Side-chain chemistry at an antibody interface with a Catenuloplanes anti-anti-sigma factor

A surface where helices give way to loops presents a binder with a mixed chemical problem. Nonpolar side chains lie beside charged groups, amides and exposed backbone, and covering the former risks stripping water from the latter without offering a partner in return. Here such a site, on an anti-anti-sigma factor from Catenuloplanes (possibly one domain of the protein), is the target of an antibody Fv. All structures and binding effects described below are computed, and none has been measured.

Target sequence: MKSEDGEGTIRLSISGDVDNDVAPALTDIIANAADQPGTGPIVVDLDRVSALTAAGIRALLEGRAAAERCDRPYRIVNVHDETAGHALRVSGLADIAEPVTVVHQRR

Starting Fv: VH: EVKLHQSGAELVNPGASVKISCKAPGYSLLFLFIEWVKQRPGHGLEWIGEISPFFDEINYNEKFKDKATFTADTSSNTAYMQLSSLTSDDSAVYYCAKKVERYWGQGTTVTVSS VL: DIELTQSPSSMYASLGERVTITCKASQDIKNRLNWFQQKPGKSPKTLIYHTNNLADGVPSRFSGSGSGQDYSLIISSLEFEDMGIYYCLQSNSYPFTFGGGTKLELK

This is the structural model for those sequences.
Amino acid sequence: MKSEDGEGTIRLSISGDVDNDVAPALTDIIANAADQPGTGPIVVDLDRVSALTAAGIRALLEGRAAAERCDRPYRIVNVHDETAGHALRVSGLADIAEPVTVVHQRR
Amino acid sequence: EVKLHQSGAELVNPGASVKISCKAPGYSLLFLFIEWVKQRPGHGLEWIGEISPFFDEINYNEKFKDKATFTADTSSNTAYMQLSSLTSDDSAVYYCAKKVERYWGQGTTVTVSS
Amino acid sequence: DIELTQSPSSMYASLGERVTITCKASQDIKNRLNWFQQKPGKSPKTLIYHTNNLADGVPSRFSGSGSGQDYSLIISSLEFEDMGIYYCLQSNSYPFTFGGGTKLELK
């Protein structure tokens, strides 16, 4: 799912399991988004991702390479530790992967 | 070699329409951007526009918006460009191309008879 | 529309010669410059995308450089098979536009 803001950011919202069956499509979509006119960041939103396999990690790494080739910043956001957080940390994406922000309010 | 397959050459009457197909074997059209390009002898290359089924976006070059119509049928994995109200100026070779590196189809020659 | 001016419009060069073809844009195209080769009767073939990324299967004697409004395609050592017409394309702003072409012939 793609959205843009007024600064040229392209947000891709991903849902479900990212495994061998869908990883090539994820690579293609990130690369095509990065190729579009504009220089704003590519933001991959993992909030609704159920599982992220090795194939999914490779797709995100290839996505970073594609964004770099197009001179666009690349961010991965809304990472849940129980689904993707550990895998992203050990794969070399930790510096651009952002956990889900939890707001705790006290009365 | 050629990674996109286009429909064959067309000889058509003025005022008619033609529909050119473009298939991308080994890819899912849903996740591609397909671009369309016109080439006339002595006029170089002209970008007609692009279609992205996943993003539900079509971007036409304003020069061609009343001439060309893009569609995509993801169930048959085929993109189409229809050219309407044909004139001799529409006689050209038409290409489709797949982003990002722009892998090109073999071209479809359209000849509008006089 | 962004105008691309290719130079030269045609040229002769010898085998082994270093060849430089330039493409000047009417405004900053932020490295969104692509190069194609077309031989008679054939479809265009992508050589370089996004200024300096070599397309799959393209010989390493081809390279690209540039920024802003000024871009170059370089053939380090001309081969017989390099005859043809070379085009640039900007993909920074809609509508995307091509240069007028450079015809390269062997002496």
């Amino acid at each position: 799912m793609k959205s843009e803001d007024g600064e040229g950011t392209i947000r891709l919202s991903i849902s479900g399991d990212v495994d061998n069956d869908v990883a090539p499509a994820l690579t293609d979509i990130i690369a095509n988004a990065a190729d579009q006119p504009g220089t704003g960041p590519i933001v991959v939103d993992l909030d609704r991702v159920s599982a992220l396999t090795a194939a999914g990690i490779r797709a995100l790494l290839e996505g970073r390479a594609a964004a770099e080739r197009c001179d666009r910043p690349y961010r991965i956001v809304n990472v849940h530790d129980e689904t993707a957080g550990h895998a992203l940390r050990v794969s070399g994406l930790a510096d651009i992967a952002e956990p889900v922000t939890v707001v705790h309010q006290r009365r | 070699e050629v990674k996109l397959h286009q429909s064959g050459a067309e000889l058509v009457n003025p005022g008619a329409s033609v529909k050119i197909s473009c298939k991308a074997p080994g890819y899912s059209l849903l996740f591609l951007f397909i671009e369309w390009v016109k080439q006339r002898p002595g006029h170089g290359l002209e970008w007609i526009g692009e279609i992205s089924p996943f993003f539900d976006e079509i971007n036409y070059n304003e020069k061609f918006k009343d001439k060309a119509t893009f569609t995509a049928d993801t169930s048959s994995n085929t993109a189409y460009m229809q050219l309407s109200s044909l004139t001799s100026d529409d006689s050209a070779v038409y290409y489709c191309a797949k982003k990002v590196e722009r892998y090109w189809g073999q071209g479809t020659t359209v000849t509008v008879s006089s | 529309d962004i105008e691309l001016t290719q130079s030269p419009s045609s040229m002769y060069a010898s085998l082994g010669e270093r060849v430089t073809i330039t493409c000047k844009a009417s405004q900053d195209i932020k490295n969104r410059l692509n190069w194609f080769q077309q031989k008679p009767g054939k479809s265009p073939k992508t050589l370089i995308y996004h200024t300096n990324n070599l397309a799959d299967g393209v010989p390493s004697r081809f390279s690209g450089s540039g920024s802003g409004q000024d871009y170059s395609l370089i053939i380090s050592s001309l081969e017989f098979e390099d005859m043809g017409i070379y085009y640039c394309l900007q993909s920074n702003s809609y509508p995307f536009t091509f240069g007028g072409g450079t015809k390269l012939e062997l002496k």

Numbering is sequential along each chain and follows no antibody scheme. In the starting model, heavy-chain phenylalanines gather around target I29 and N32, while heavy-chain K99 and R102 form salt bridges with target D35. The light chain covers the target loop around P37 and the helix end at R69 and C70. Each variant is compared with the parent sequence, meaning the best design at that point.

Light-chain N31->Y, in CDR-L1, is predicted to bind more weakly. The asparagine only grazes target D71, and the tyrosine variant cannot be placed reliably on the target. So marginal a contact does not explain the result, and the asparagine stays.

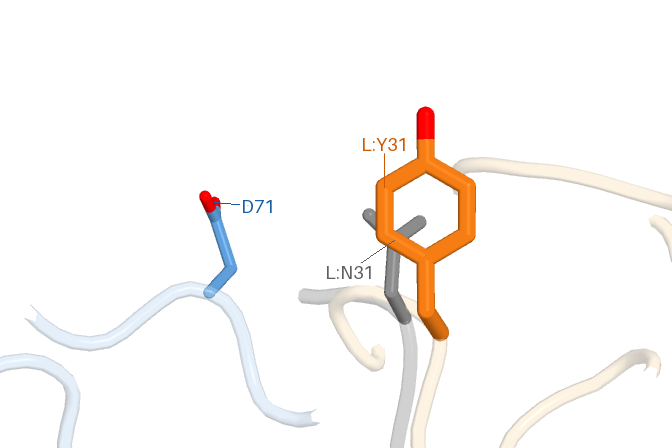
Light-chain N31->Y beside target D71, with the old side chain in gray, the new one in orange and the target in blue. Here and below, any dashes link polar atoms that lie close in one sampled model; the text follows the consensus of the predictions, so the two can differ.

With heavy-chain E57->Q, in CDR-H2, predicted affinity increases. The glutamate forms a salt bridge with target K2, whereas the glutamine hydrogen-bonds to target Q36, and nearby heavy-chain F55 gains contact with target A33. A neutral amide can both donate and accept hydrogen bonds and is cheaper to desolvate than a carboxylate, which may outweigh the lost ion pair. This variant becomes the parent sequence.

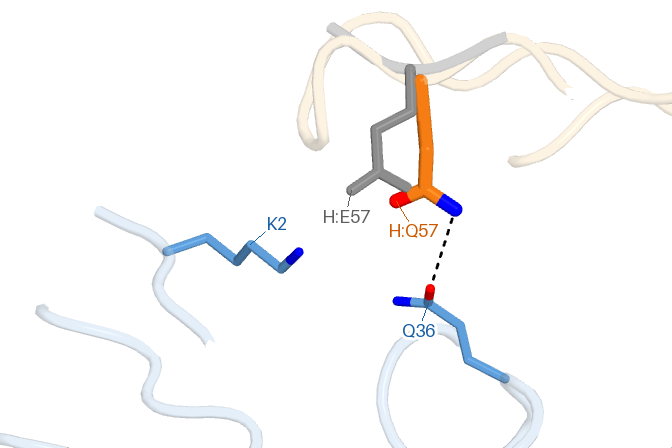
Heavy-chain E57->Q with target K2 and Q36.

Heavy-chain F33->D, in CDR-H1, is predicted to be deleterious. The phenyl ring lies against target N32 and Q36, but the shorter aspartate reaches only the first of these. Reduced coverage, together with a charge that finds no partner, probably accounts for the loss, and the substitution is dropped.

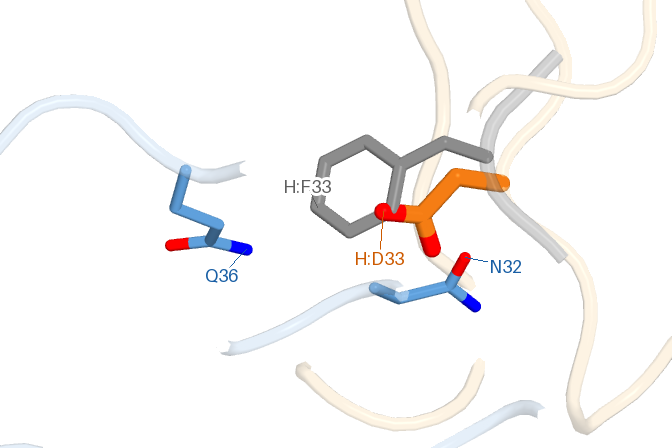
Heavy-chain F33->D with target N32 and Q36.

For light-chain R32->E, in CDR-L1, predicted binding is much weaker. The arginine hydrogen-bonds to the backbone of target Q36, G38 and C70, despite lying near the positive target R72. Glutamate would relieve that repulsion but cannot donate to backbone carbonyls, and the variant has no dependable modelled orientation. The backbone bonds appear to matter more than the neighbouring charge, and the arginine remains.

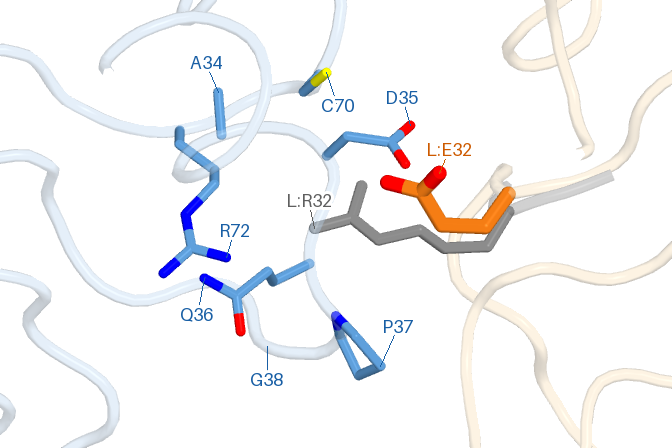
Light-chain R32->E, overlaid on the parent pose, with target A34 to G38, C70 and R72.

Heavy-chain F55->L, in CDR-H2, is expected to reduce affinity. Phenylalanine rests on target K2, L12 and A33, while leucine merely brushes target L12 and Q36. Hydrogen bonds from other binder residues to target N32, Q36 and R69 also disappear, although heavy-chain K98 gains a salt bridge with target D28. The ring, which is retained, may help to seat the wider interface.

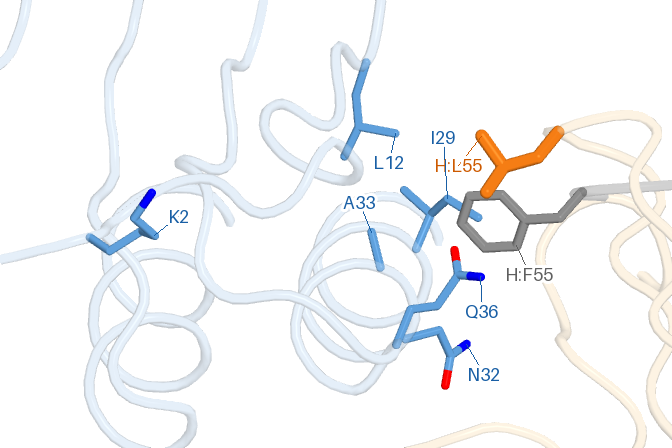
Heavy-chain F55->L among target K2, L12, A33 and Q36.

Heavy-chain F31->Y, in CDR-H1, is predicted to be neutral. Both residues cover A25 and I29 on the target helix and make a backbone hydrogen bond to target N32. The added hydroxyl seems neither to help nor to interfere, and the parent sequence is unchanged.

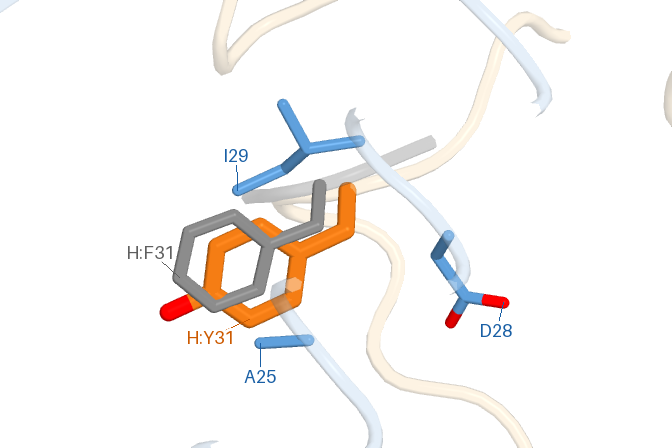
Heavy-chain F31->Y with target A25, D28 and I29.

The combination heavy-chain L32->S + light-chain Y49->R + light-chain N53->Y is predicted to bind more tightly. In CDR-H1, the serine keeps the leucine's faint contact with target N32 but not that with target D28. In the light-chain framework, the arginine gives up the tyrosine's hydrogen bond and packing with target R69 and brings a like charge near it. In CDR-L2, the new tyrosine still lies against target R69 but lacks the asparagine's bond to its backbone.

These local changes do not readily explain the gain, which may arise from a shift elsewhere. Heavy-chain F33 acquires a backbone hydrogen bond to target N32, and heavy-chain F55 exchanges target L12 for I29 and N32, although heavy-chain K99 loses its salt bridge with target D35. No single substitution can be credited, and all three pass into the parent sequence.

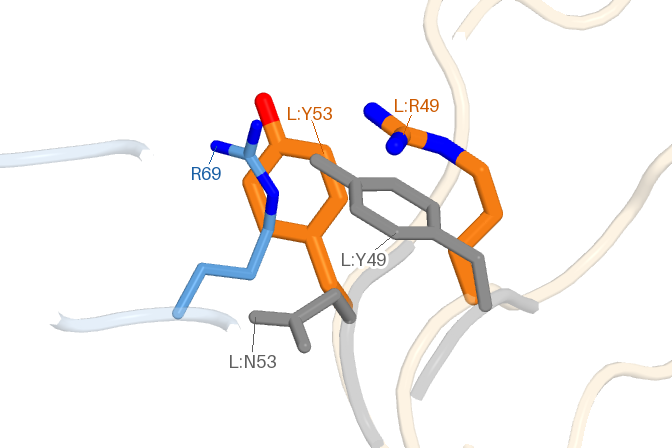
Light-chain Y49->R + light-chain N53->Y around target R69.

Heavy-chain K99->R, in CDR-H3, is expected to enhance affinity. The lysine now only skims target D35 and Q36, and arginine restores the salt bridge to that aspartate. Its longer reach and planar guanidinium group plausibly suit the carboxylate in this arrangement. The substitution is carried forward.

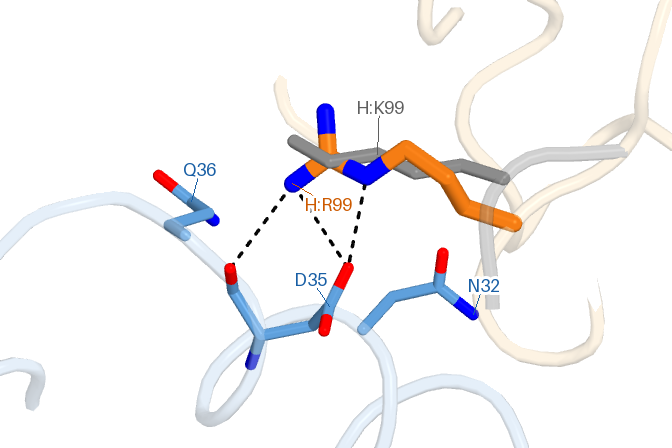
Heavy-chain K99->R with target N32, D35 and Q36.

With light-chain F96->K, in CDR-L3, predicted affinity decreases sharply. The phenylalanine sits against target P37, a favourable pairing of an aromatic face with a proline ring. The lysine variant yields no trustworthy complex, perhaps because it puts a charge into this nonpolar contact, and it is set aside.

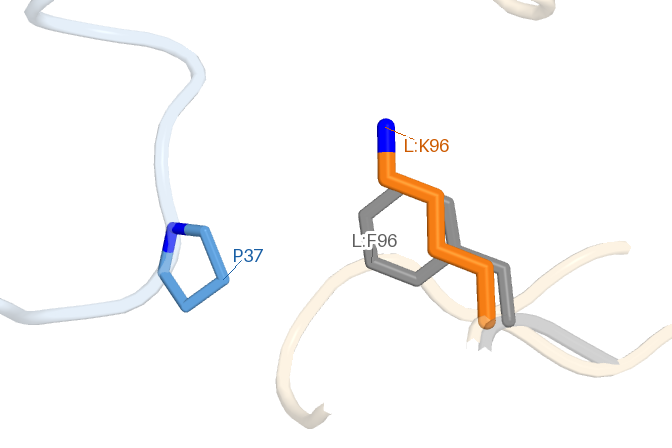
Light-chain F96->K beside target P37.

Heavy-chain S32->N leaves predicted binding about the same. Where the serine hardly reaches the target, this CDR-H1 asparagine packs against and hydrogen-bonds to target D28 and N32. Target D35 also gains packing from heavy-chain R99 and a salt bridge from heavy-chain R102. The added contacts may only repay the cost of desolvating polar groups, and the serine is kept.

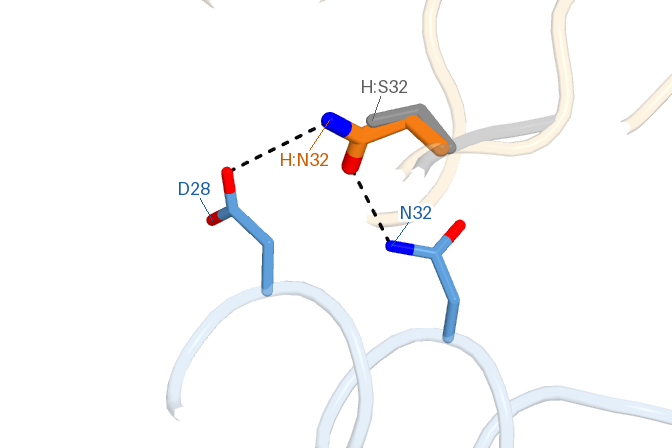
Heavy-chain S32->N with target D28 and N32.

Light-chain R32->P is predicted to be strongly deleterious. In the current parent sequence, the arginine hydrogen-bonds to the backbone of target D35, Q36 and G38, where the helix runs into a loop. Proline has no donor to offer and may also distort CDR-L1. No convincing binding mode emerges, and the variant is discarded.

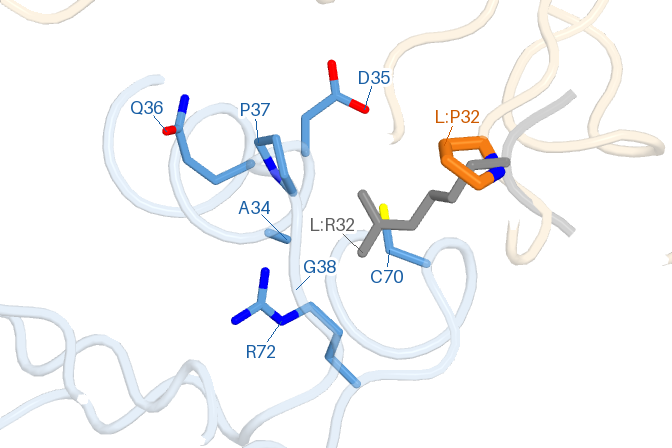
Light-chain R32->P with target A34 to G38, C70 and R72.

For heavy-chain Q57->E + heavy-chain R99->N + light-chain N92->I, predicted binding is far weaker. The glutamine ordinarily bonds to target Q36, the arginine pairs with target D35, and the CDR-L3 asparagine lightly touches target P37. The variant's own contacts are too uncertain to describe. Removing two residues previously predicted to be beneficial is a likely cause, but the effects cannot be separated and none of the substitutions is kept.

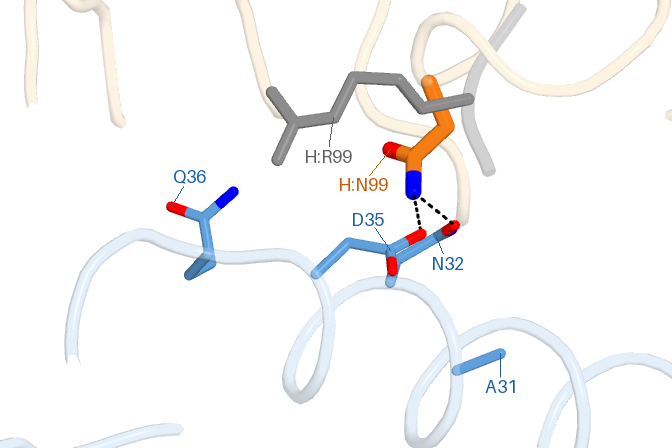
Heavy-chain R99->N with target A31, N32, D35 and Q36.

Light-chain R32->N is predicted to bind much more weakly, and the variant takes up no well-defined position. Asparagine can donate hydrogen bonds, but it is uncharged and probably too short to reach the target backbone that arginine engages. Polarity alone seems insufficient here, so the parent sequence stands.

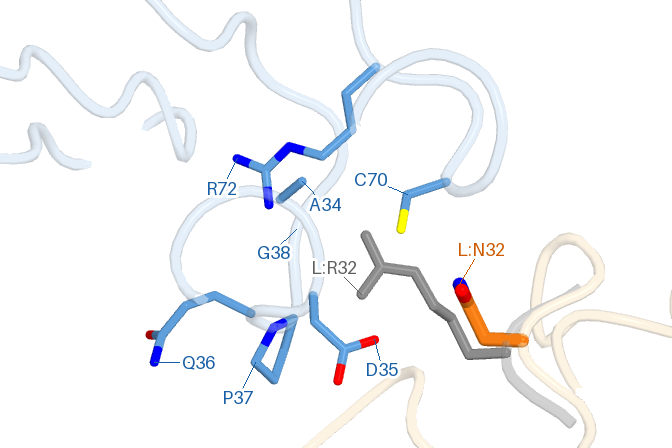
Light-chain R32->N with target A34 to G38, C70 and R72.

Heavy-chain F33->M + heavy-chain F54->V + light-chain S91->Y is expected to reduce affinity greatly. The methionine touches target N32 but lacks the phenylalanine's backbone bond to it and its packing against target Q36. In CDR-H2, the valine still meets target I29, with a smaller side chain. In CDR-L3, the tyrosine lies against target D35, whereas the serine only grazes target P37. Heavy-chain R102 gains a salt bridge with target D35, while light-chain R32 loses its bond to that residue's backbone. Lost aromatic surface and crowding near the aspartate could each contribute, and the set is rejected.

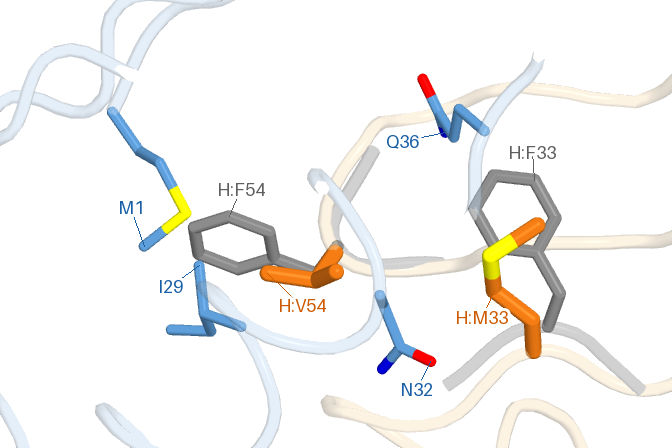
Heavy-chain F33->M + heavy-chain F54->V with target M1, I29, N32 and Q36.

With light-chain R32->G, predicted affinity decreases steeply. Glycine removes the side chain that bonds to the target backbone, and the complex can no longer be modelled with confidence. It can hardly clash, so the result suggests that the arginine's own interactions are what is missed. Arginine again stays.

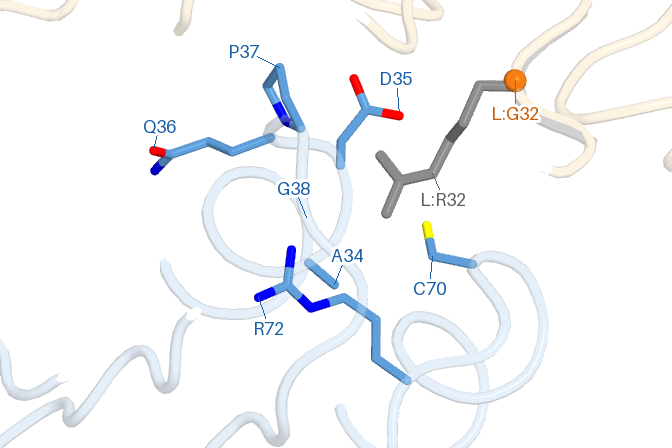
Light-chain R32->G, overlaid on the parent pose, with target A34 to G38, C70 and R72.

Light-chain N92->W, in CDR-L3, is predicted to be neutral. Tryptophan replaces a glancing contact at target P37 with packing against target G38 and T39. These small loop residues probably offer an indole little hydrophobic burial, and the substitution is not adopted.

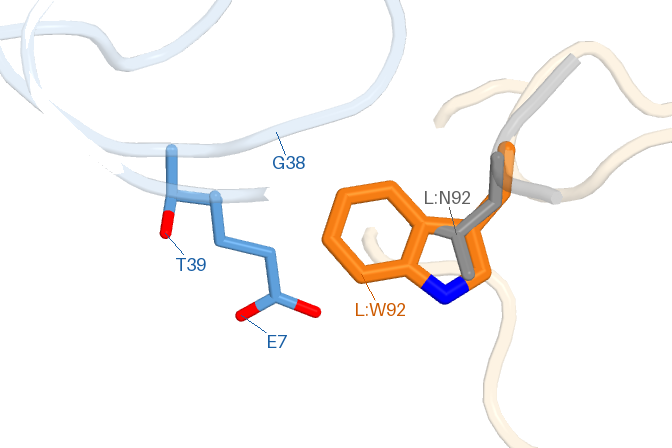
Light-chain N92->W with target E7, G38 and T39.

For heavy-chain F55->V, predicted binding is weaker. The ring now spans I29, N32 and A33 on the target helix, whereas valine contacts target K2 instead. Taken with the leucine variant, this suggests that the position needs size or a flat face as well as hydrophobicity. Phenylalanine is retained.

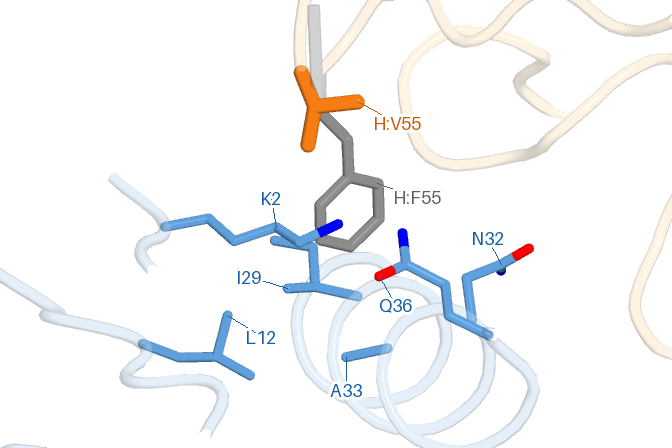
Heavy-chain F55->V among target K2, I29, N32 and A33.

Heavy-chain V100->T + light-chain R32->Q + light-chain Y94->D is predicted to bind far more weakly. In the parent sequence, the CDR-H3 valine fits against target A31, N32 and D35, the arginine bonds to the target backbone, and the CDR-L3 tyrosine covers target P37. The variant has no reliable placement and is not taken up. Losing the arginine could suffice, judging by its other replacements, but added polarity at the two packing positions may also contribute.

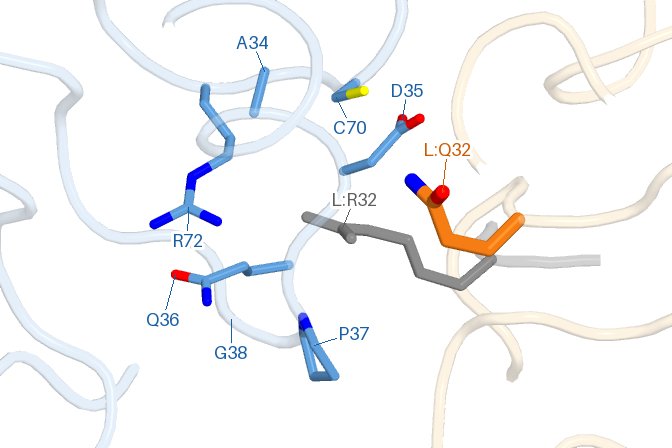
Light-chain R32->Q with target A34 to G38, C70 and R72.

The best design overall carries heavy-chain L32->S + E57->Q + K99->R and light-chain Y49->R + N53->Y. It is predicted to bind much more tightly than the starting Fv, although its interface is modelled with only moderate confidence.

Final Fv: VH: EVKLHQSGAELVNPGASVKISCKAPGYSLLFSFIEWVKQRPGHGLEWIGEISPFFDQINYNEKFKDKATFTADTSSNTAYMQLSSLTSDDSAVYYCAKRVERYWGQGTTVTVSS VL: DIELTQSPSSMYASLGERVTITCKASQDIKNRLNWFQQKPGKSPKTLIRHTNYLADGVPSRFSGSGSGQDYSLIISSLEFEDMGIYYCLQSNSYPFTFGGGTKLELK

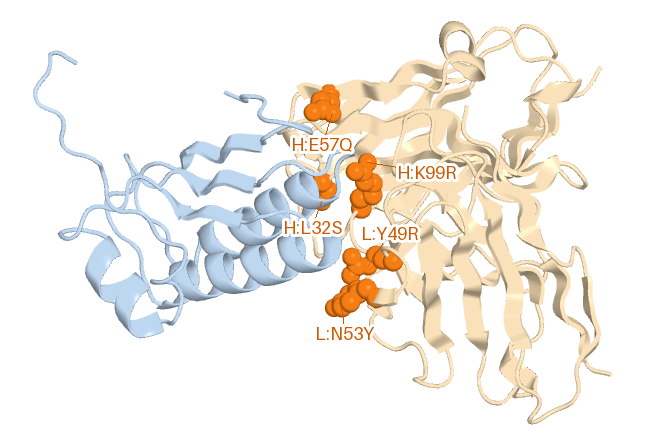
The whole final complex, with the target in pale blue, the binder in pale orange and side chains that differ from the start as orange spheres.

For this target, the predictions favor a binder that offers long polar side chains to the junction of helix and loop. The clearest preference is for arginine at light-chain position 32, bonding to the backbone of target D35, Q36 and G38. Arginine is also preferred over lysine at heavy-chain position 99, opposite target D35, and glutamine over glutamate at heavy-chain position 57, opposite target Q36.

Around these polar contacts, the models favor aromatic rings: heavy-chain F33 against target Q36, heavy-chain F55 along the helix, and light-chain F96 on target P37. Heavy-chain position 31 accepts phenylalanine or tyrosine. The evidence for heavy-chain F54 and V100 and for light-chain R49, Y53 and Y94 is less direct, because these positions change only in combinations.

Extra contacts from asparagine at heavy-chain position 32 or tryptophan at light-chain position 92 bring no clear predicted gain. The changes the predictions disfavor are replacing light-chain R32, shrinking heavy-chain F55 to an aliphatic residue, placing tyrosine at light-chain position 31, and introducing charge where heavy-chain F33 or light-chain F96 lays a ring against the target.